The target was an anti-sigma factor antagonist from Actinomadura, possibly a single domain of it. The site was mostly helical, and the binder was a 75-residue, three-helix miniprotein.

Target sequence: MDLWRCGTMSQMQVLERVEGTVTVVTLAGDLALGSAEEVRDRLAGLVRGAVGEGRRDLLLDLAGVDFMDSMGLRVLIHVFRRVQEAGGRMALSAVQPRAGRALDVTGLNASLDIYSTTEEALTALRRPAGR

Starting binder: MTPEEYIERAERGLRRILRIFERLDSAPEPERRLTEEEKAEIREFDRLLFYVADNFPPSADEELRRRFRRIIERL

This is the structural model for those sequences.
Amino acid sequence: MDLWRCGTMSQMQVLERVEGTVTVVTLAGDLALGSAEEVRDRLAGLVRGAVGEGRRDLLLDLAGVDFMDSMGLRVLIHVFRRVQEAGGRMALSAVQPRAGRALDVTGLNASLDIYSTTEEALTALRRPAGR
Amino acid sequence: MTPEEYIERAERGLRRILRIFERLDSAPEPERRLTEEEKAEIREFDRLLFYVADNFPPSADEELRRRFRRIIERL
Repeated sequence: MDLWRCGTMSQMQVLERVEGTVTVVTLAGDLALGSAEEVRDRLAGLVRGAVGEGRRDLLLDLAGVDFMDSMGLRVLIHVFRRVQEAGGRMALSAVQPRAGRALDVTGLNASLDIYSTTEEALTALRRPAGR
Repeated sequence: MTPEEYIERAERGLRRILRIFERLDSAPEPERRLTEEEKAEIREFDRLLFYVADNFPPSADEELRRRFRRIIERL
């Protein structure tokens, strides 16, 4: 059976690529109750795989994320912790207005490294930590 | 319901969903799934959160953010 055609599963896409020492993950769809736990598990696995290959830094490109709720915030917090435990840095890019509401209301946008574009985030991650 | 009462309900809601998140993080498989009751609690919290954000004056919104940040920072 083709699961993407059955039930109430979210149509969330998770695409990985490598940019130097940074793992870049592009997310598309709603990062919310219907999709969040699968995305969390997928991102945690990608972080573990990257660490095994000597990469610690993670960039989440949120250009395709149109909506995010408290479960989406859980994903960001969980993955942030996994990256920190590996000694890396996490950045977000291209947060859309509606998806950003959850970050604004909770104040998490003050605690996360958020950039307007993926290029700006990559530039920041290329700098040595503490500089 | 007054803005202050909504803020207090939203704060309690946040504490409840954070306990759900803790359960999920510490639960062995196959118990690492949300129950239908837990999903309902999360949906209700999100409804309250965005209702307050959309309908309350800036000062009430600011107070909500302050309370939430205090709770979230302890994670």

The site combined greasy target residues (L33, M71, L73, V105, T106, L108) with charged ones (E37, R40, D41, D69, R74). All structures and binding effects here were computed, not measured. Each step mutated the incumbent, meaning the best binder so far.

In step 1, under F21->H and L24->R, predicted affinity moved upward. Both mutations, on the binder's first helix, were kept. Histidine preserved phenylalanine's packing against target M71 and R74, while arginine turned a marginal contact into a salt bridge with target E37. That charge pairing plausibly helped, though neither mutation was tested alone.

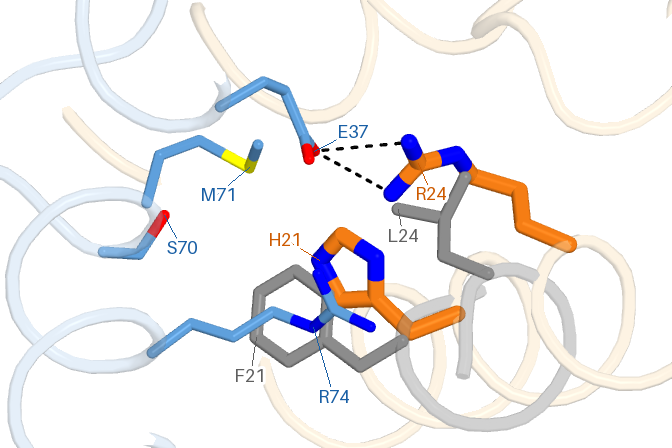
F21->H and L24->R near target E37, M71 and R74, with old side chains gray, new ones orange and target residues blue. Only one of the repeated predictions is pictured each time, with dashes for its possible hydrogen bonds; only those that persist from model to model count as bonds in the text.

In step 2, H21->W with D46->N was predicted to weaken binding sharply, and no reliable complex emerged. Binder H21 had rested against target M71 and R74, and D46, on the second helix, had hydrogen-bonded to target S70. Either tryptophan's bulk or the altered hydrogen bonding could have been responsible.

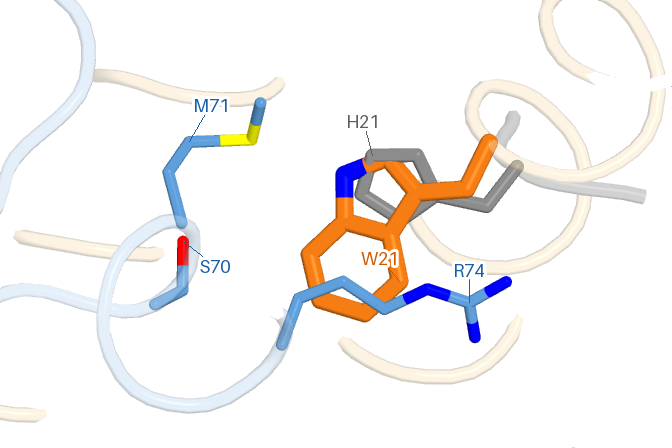
H21->W near target S70, M71 and R74.

Step 3 evaluated H21->D and F68->I, which were modelled to bind more weakly than the incumbent. Aspartate formed a salt bridge with target R74, but the packing on M71 vanished, as did binder D25's own bridge to R74. On the third helix, isoleucine still touched target T106. The new charge pair may merely have displaced an existing one.

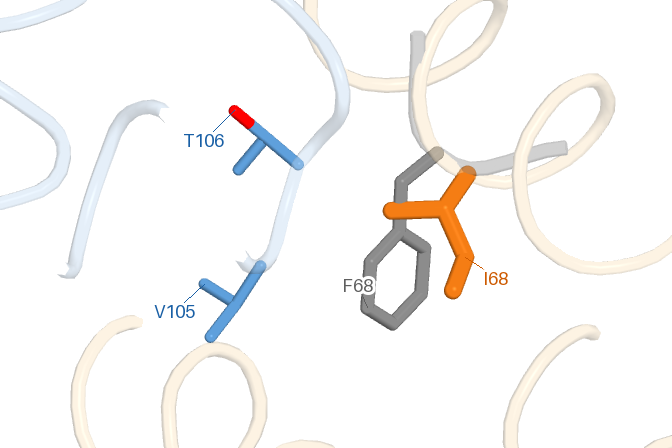
F68->I beside target V105 and T106.

For step 4's variant, L34->Y with F45->L, predicted affinity was much lower. Tyrosine, in a binder loop, packed against target L33, E37 and M71, improving on leucine's glancing contact. At position 45, however, leucine hardly reached target S70, where phenylalanine had packed, and binder L49 lost target V105. The losses on the second helix may have outweighed the gain.

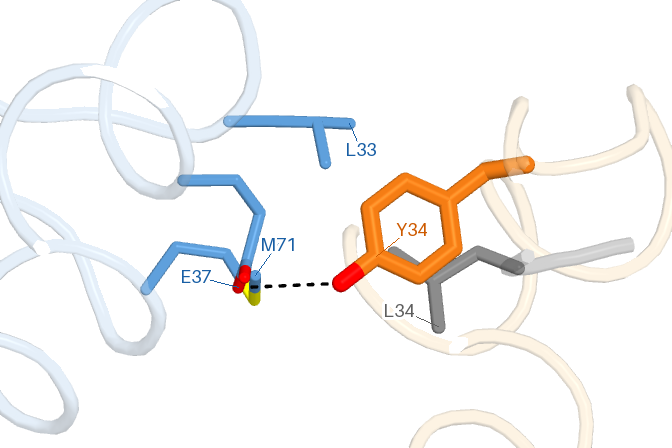
L34->Y with target L33, E37 and M71.

In step 5, predicted affinity for D46->E with P58->T went down steeply, leaving no trustworthy pose. Binder loop residue P58 had no steady target contact, whereas D46 bonded to target S70, including its backbone. A longer acid might have spoiled that geometry beside negatively charged target D69, though losing proline could also have disturbed the loop.

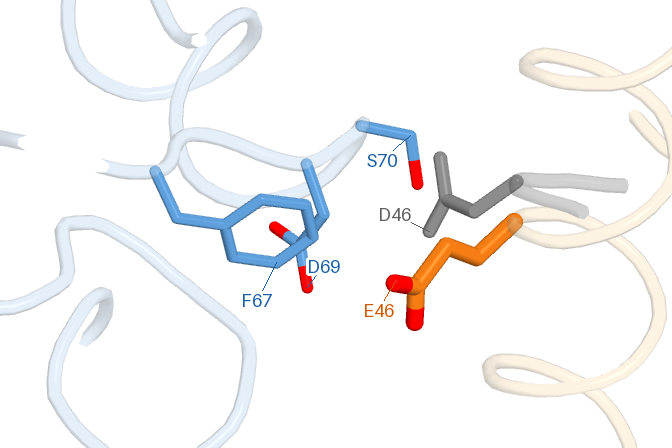
D46->E near target F67, D69 and S70.

Under step 6's P30->G and D54->R, computed affinity moved upward, and both were carried forward. Neither new residue touched the target steadily, and D54's salt bridge to target R101 disappeared. The binder shifted: its H21 left target M71 and hydrogen-bonded to E37, while its D25 traded target R74 for R40. The benefit was presumably indirect.

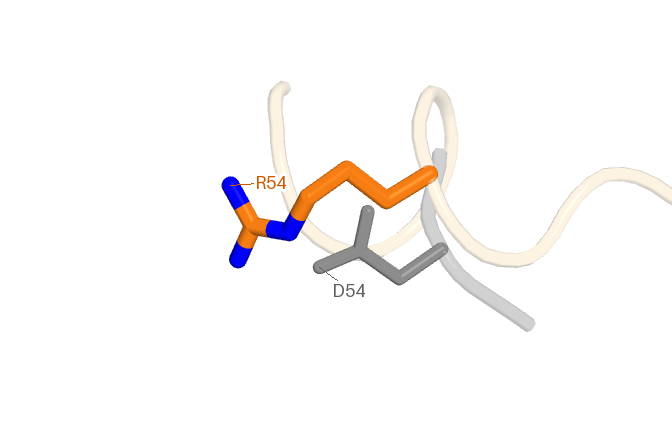
D54->R, with the old binder laid onto the new pose and no target residue close enough to draw.

In step 7, I17->Q with H21->L was predicted to weaken binding greatly. Glutamine, on the first helix, only grazed the target, as isoleucine had. Leucine kept the packing on target R74 but could not reproduce histidine's hydrogen bond to E37, a plausible cost.

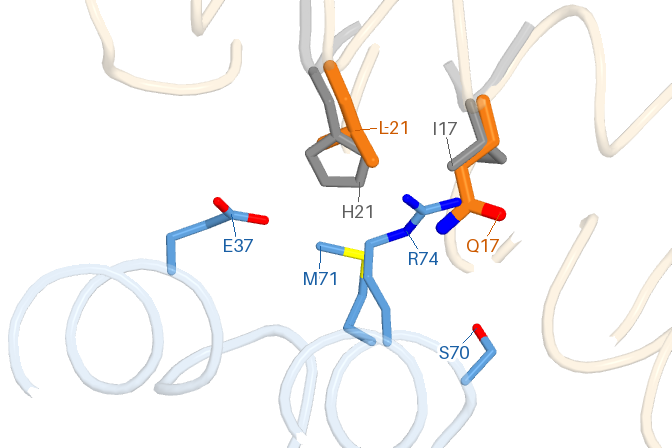
H21->L and I17->Q near target E37, S70, M71 and R74.

Step 8 evaluated A53->L and E73->Y, giving a binder expected to bind far more weakly than the incumbent. Leucine, on the second helix, touched target V105 just as alanine had. Tyrosine, on the third, added packing on target L108 and a hydrogen bond to the G107 backbone. But the pose moved, and binder H21 lost its hydrogen bond, and R24 its packing, with target E37. The added bulk may have displaced the binder.

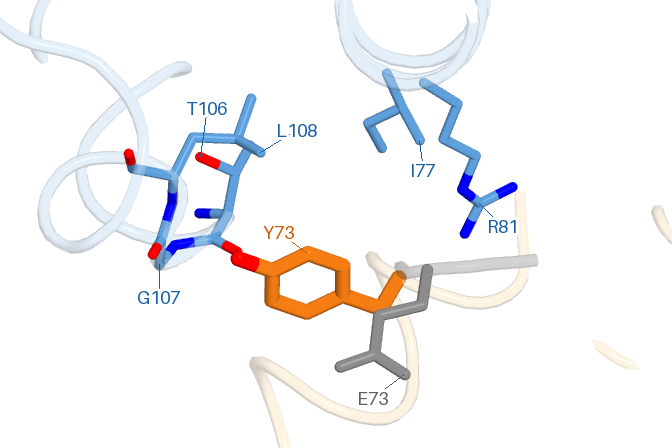
E73->Y among target I77, R81, T106, G107 and L108.

With F45->M and E73->D in step 9, predicted affinity was far lower, and the complex could not be placed reliably. Binder F45 had packed on target S70, while E73 had bonded to target R81 through backbone. That bond needed no particular side chain, which made the lost ring the more tempting suspect.

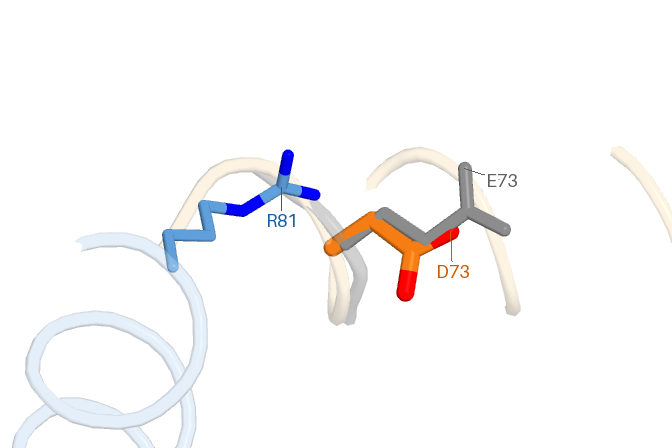
E73->D near target R81, with the variant laid onto the earlier design's pose.

In step 10, predicted affinity for I72->L with L75->V went down heavily, again without a dependable pose. Binder I72, on the third helix, had packed against target T106 and L108, and the terminal L75 against target R74 and I77. Both swaps stayed hydrophobic, so shape or reach probably mattered at one position or both.

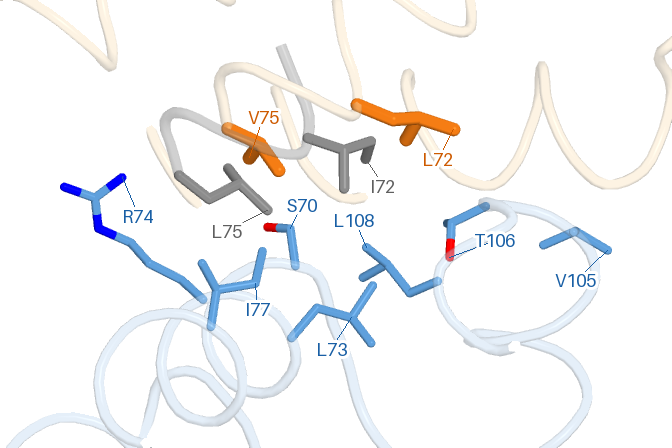
I72->L and L75->V near target R74, I77, T106 and L108.

Under R24->E and F50->W in step 11, modelled affinity moved sharply downward. Glutamate replaced the salt bridge to target E37 with a like-charge encounter, and binder H21 lost its bond there too. Tryptophan, on the second helix, retained most of phenylalanine's contacts, including target L73, A102, V105 and T106, but lost S70. Repulsion was the simpler explanation, although it was not isolated.

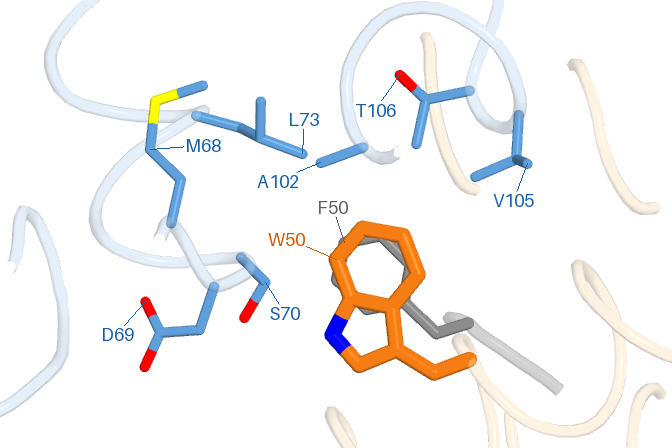
F50->W among target D69, S70, L73, A102, V105 and T106.

In step 12, F50->V with I72->R was predicted to weaken binding severely, and no credible pose remained. Valine was probably too small to cover the patch under binder F50, and arginine introduced charge where isoleucine had met target T106 and L108. Either could have sufficed.

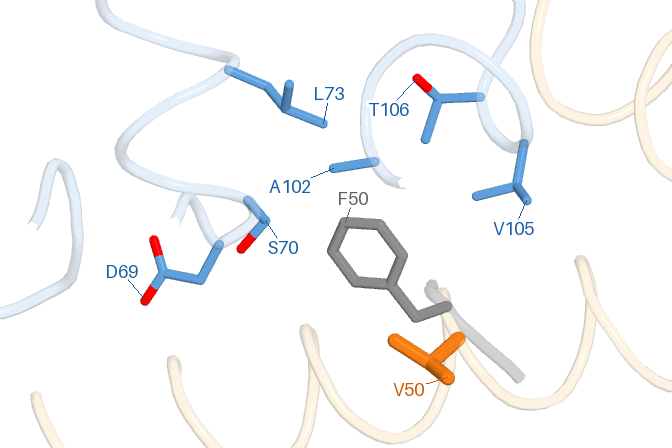
F50->V near target L73, A102, V105 and T106, with the variant laid onto the earlier design's pose.

Step 13 evaluated R24->I and F45->L, and the computed binding was much weaker than the incumbent's. Neither replacement held a steady contact, so the salt bridge to target E37 and the packing on target S70 both went. The pose also shifted, costing binder I42 its contact with target L33.

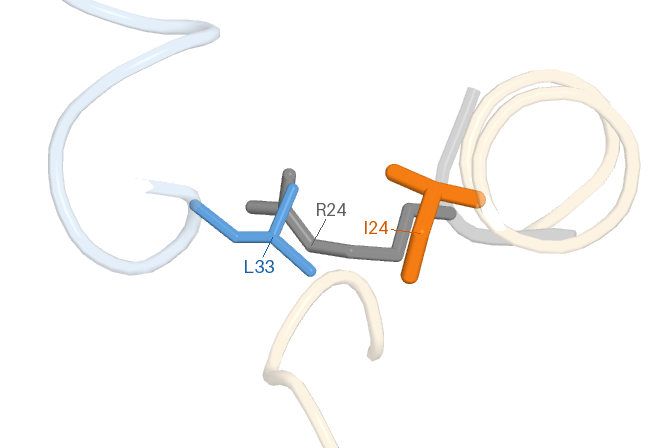
R24->I with target L33, the old binder laid onto the new pose.

For H21->N alone in step 14, predicted affinity was much lower. Asparagine packed on and hydrogen-bonded to target R74 but lost E37, and binder D25 lost its bridge to target R40. Polarity alone was apparently insufficient: histidine seemed to offer a compact ring together with the ability to bond to E37.

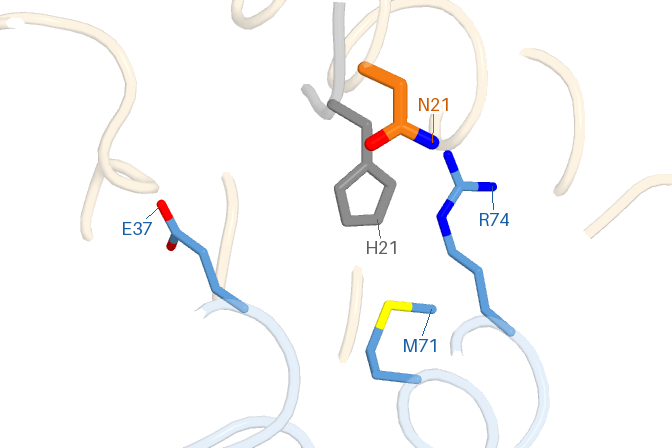
H21->N near target E37, M71 and R74.

In step 15, predicted affinity for R24->Y with L75->Y went down a long way, and the pose became unreliable. Tyrosine at binder position 24 removed the charge paired with target E37. At position 75 it may have been too bulky for leucine's place against target R74 and I77.

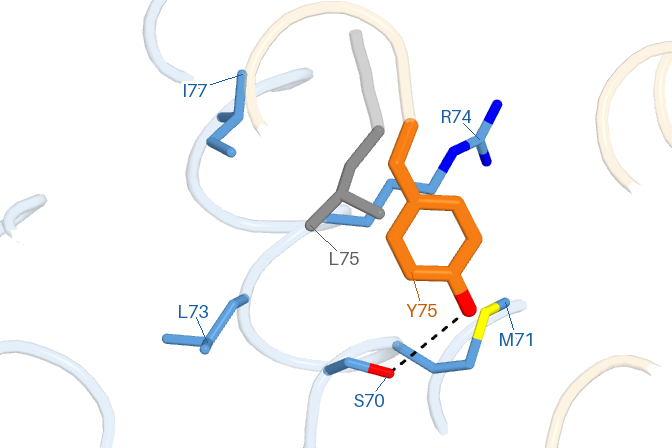
L75->Y near target L73, R74 and I77.

Under K39->R in step 16, predicted affinity hardly moved, and the incumbent stayed. Both side chains, on the binder's second helix, packed against target L33, presumably through the hydrocarbon stalk they share.

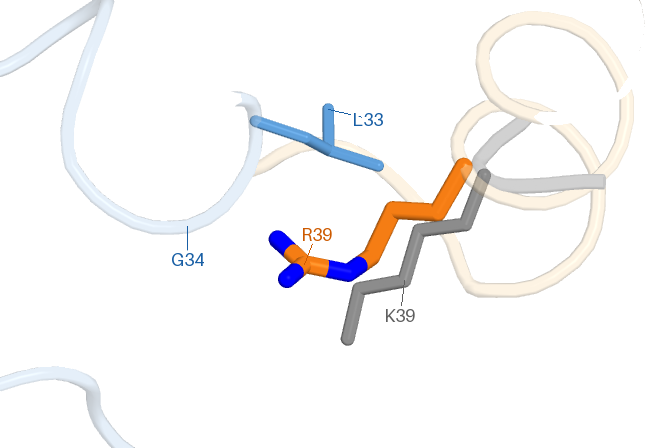
K39->R beside target L33 and G34.

In step 17, L34->F was predicted to strengthen binding and was kept. Leucine had only brushed target L33, whereas the ring packed on both L33 and E37. Binder H21 also regained target M71, although R24 lost its salt bridge to E37. Better filling of this spot probably explained the gain. That cast suspicion on F45->L in step 4, though tyrosine's hydroxyl could also have hurt.

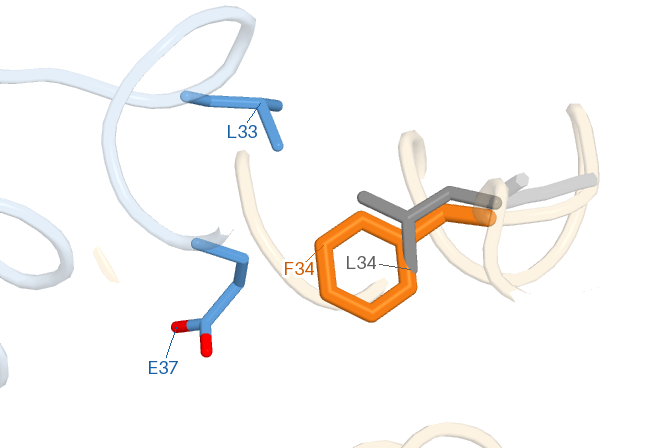
L34->F against target L33 and E37.

Step 18 evaluated R12->E and I42->L, which were predicted to bind about as strongly as the incumbent and were not adopted. Binder position 12 made no steady target contact with either charge, and leucine matched isoleucine's packing on target L33 and M71.

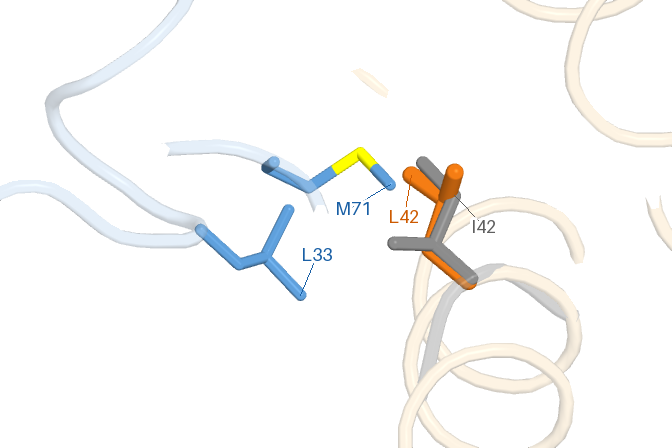
I42->L beside target L33 and M71.

The best design was therefore step 17's, carrying F21->H, L24->R, P30->G, L34->F and D54->R. It had a confidently modelled interface and was predicted to bind far better than the starting binder.

Final binder: MTPEEYIERAERGLRRILRIHERRDSAPEGERRFTEEEKAEIREFDRLLFYVARNFPPSADEELRRRFRRIIERL

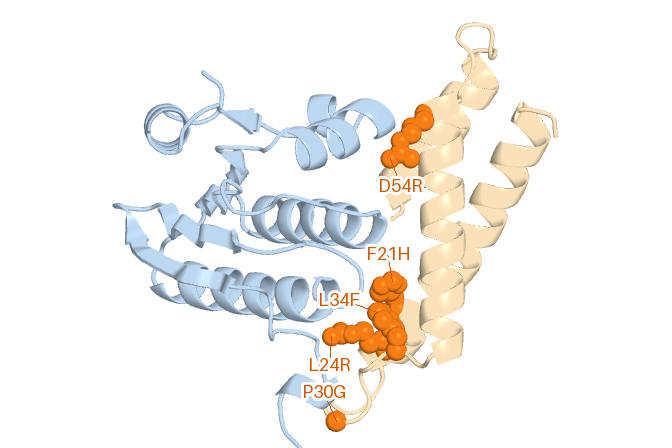
The final complex, with the target pale blue, the binder pale orange and side chains differing from the start as orange spheres.

Overall, the predictions favored histidine at binder position 21, between target E37, M71 and R74, and phenylalanine at 34, against target L33 and E37. They favored arginine at 24, which in the final model packed on target E37 and paired with D41, while binder D25 paired with target R40. Binder F45 and D46 held target S70, F50 covered the patch around target L73 and V105, and I72 and L75 met target L108 and I77 respectively. Positions 39 and 42 tolerated conservative swaps.

The predictions argued against asparagine at 21 and, less firmly because those mutations came in pairs, against other replacements there, removing the positive charge at 24, dropping the ring at 45, or reshaping 46, 50, 72 and 75. Extra contacts were no guarantee of better predicted binding when existing ones were lost.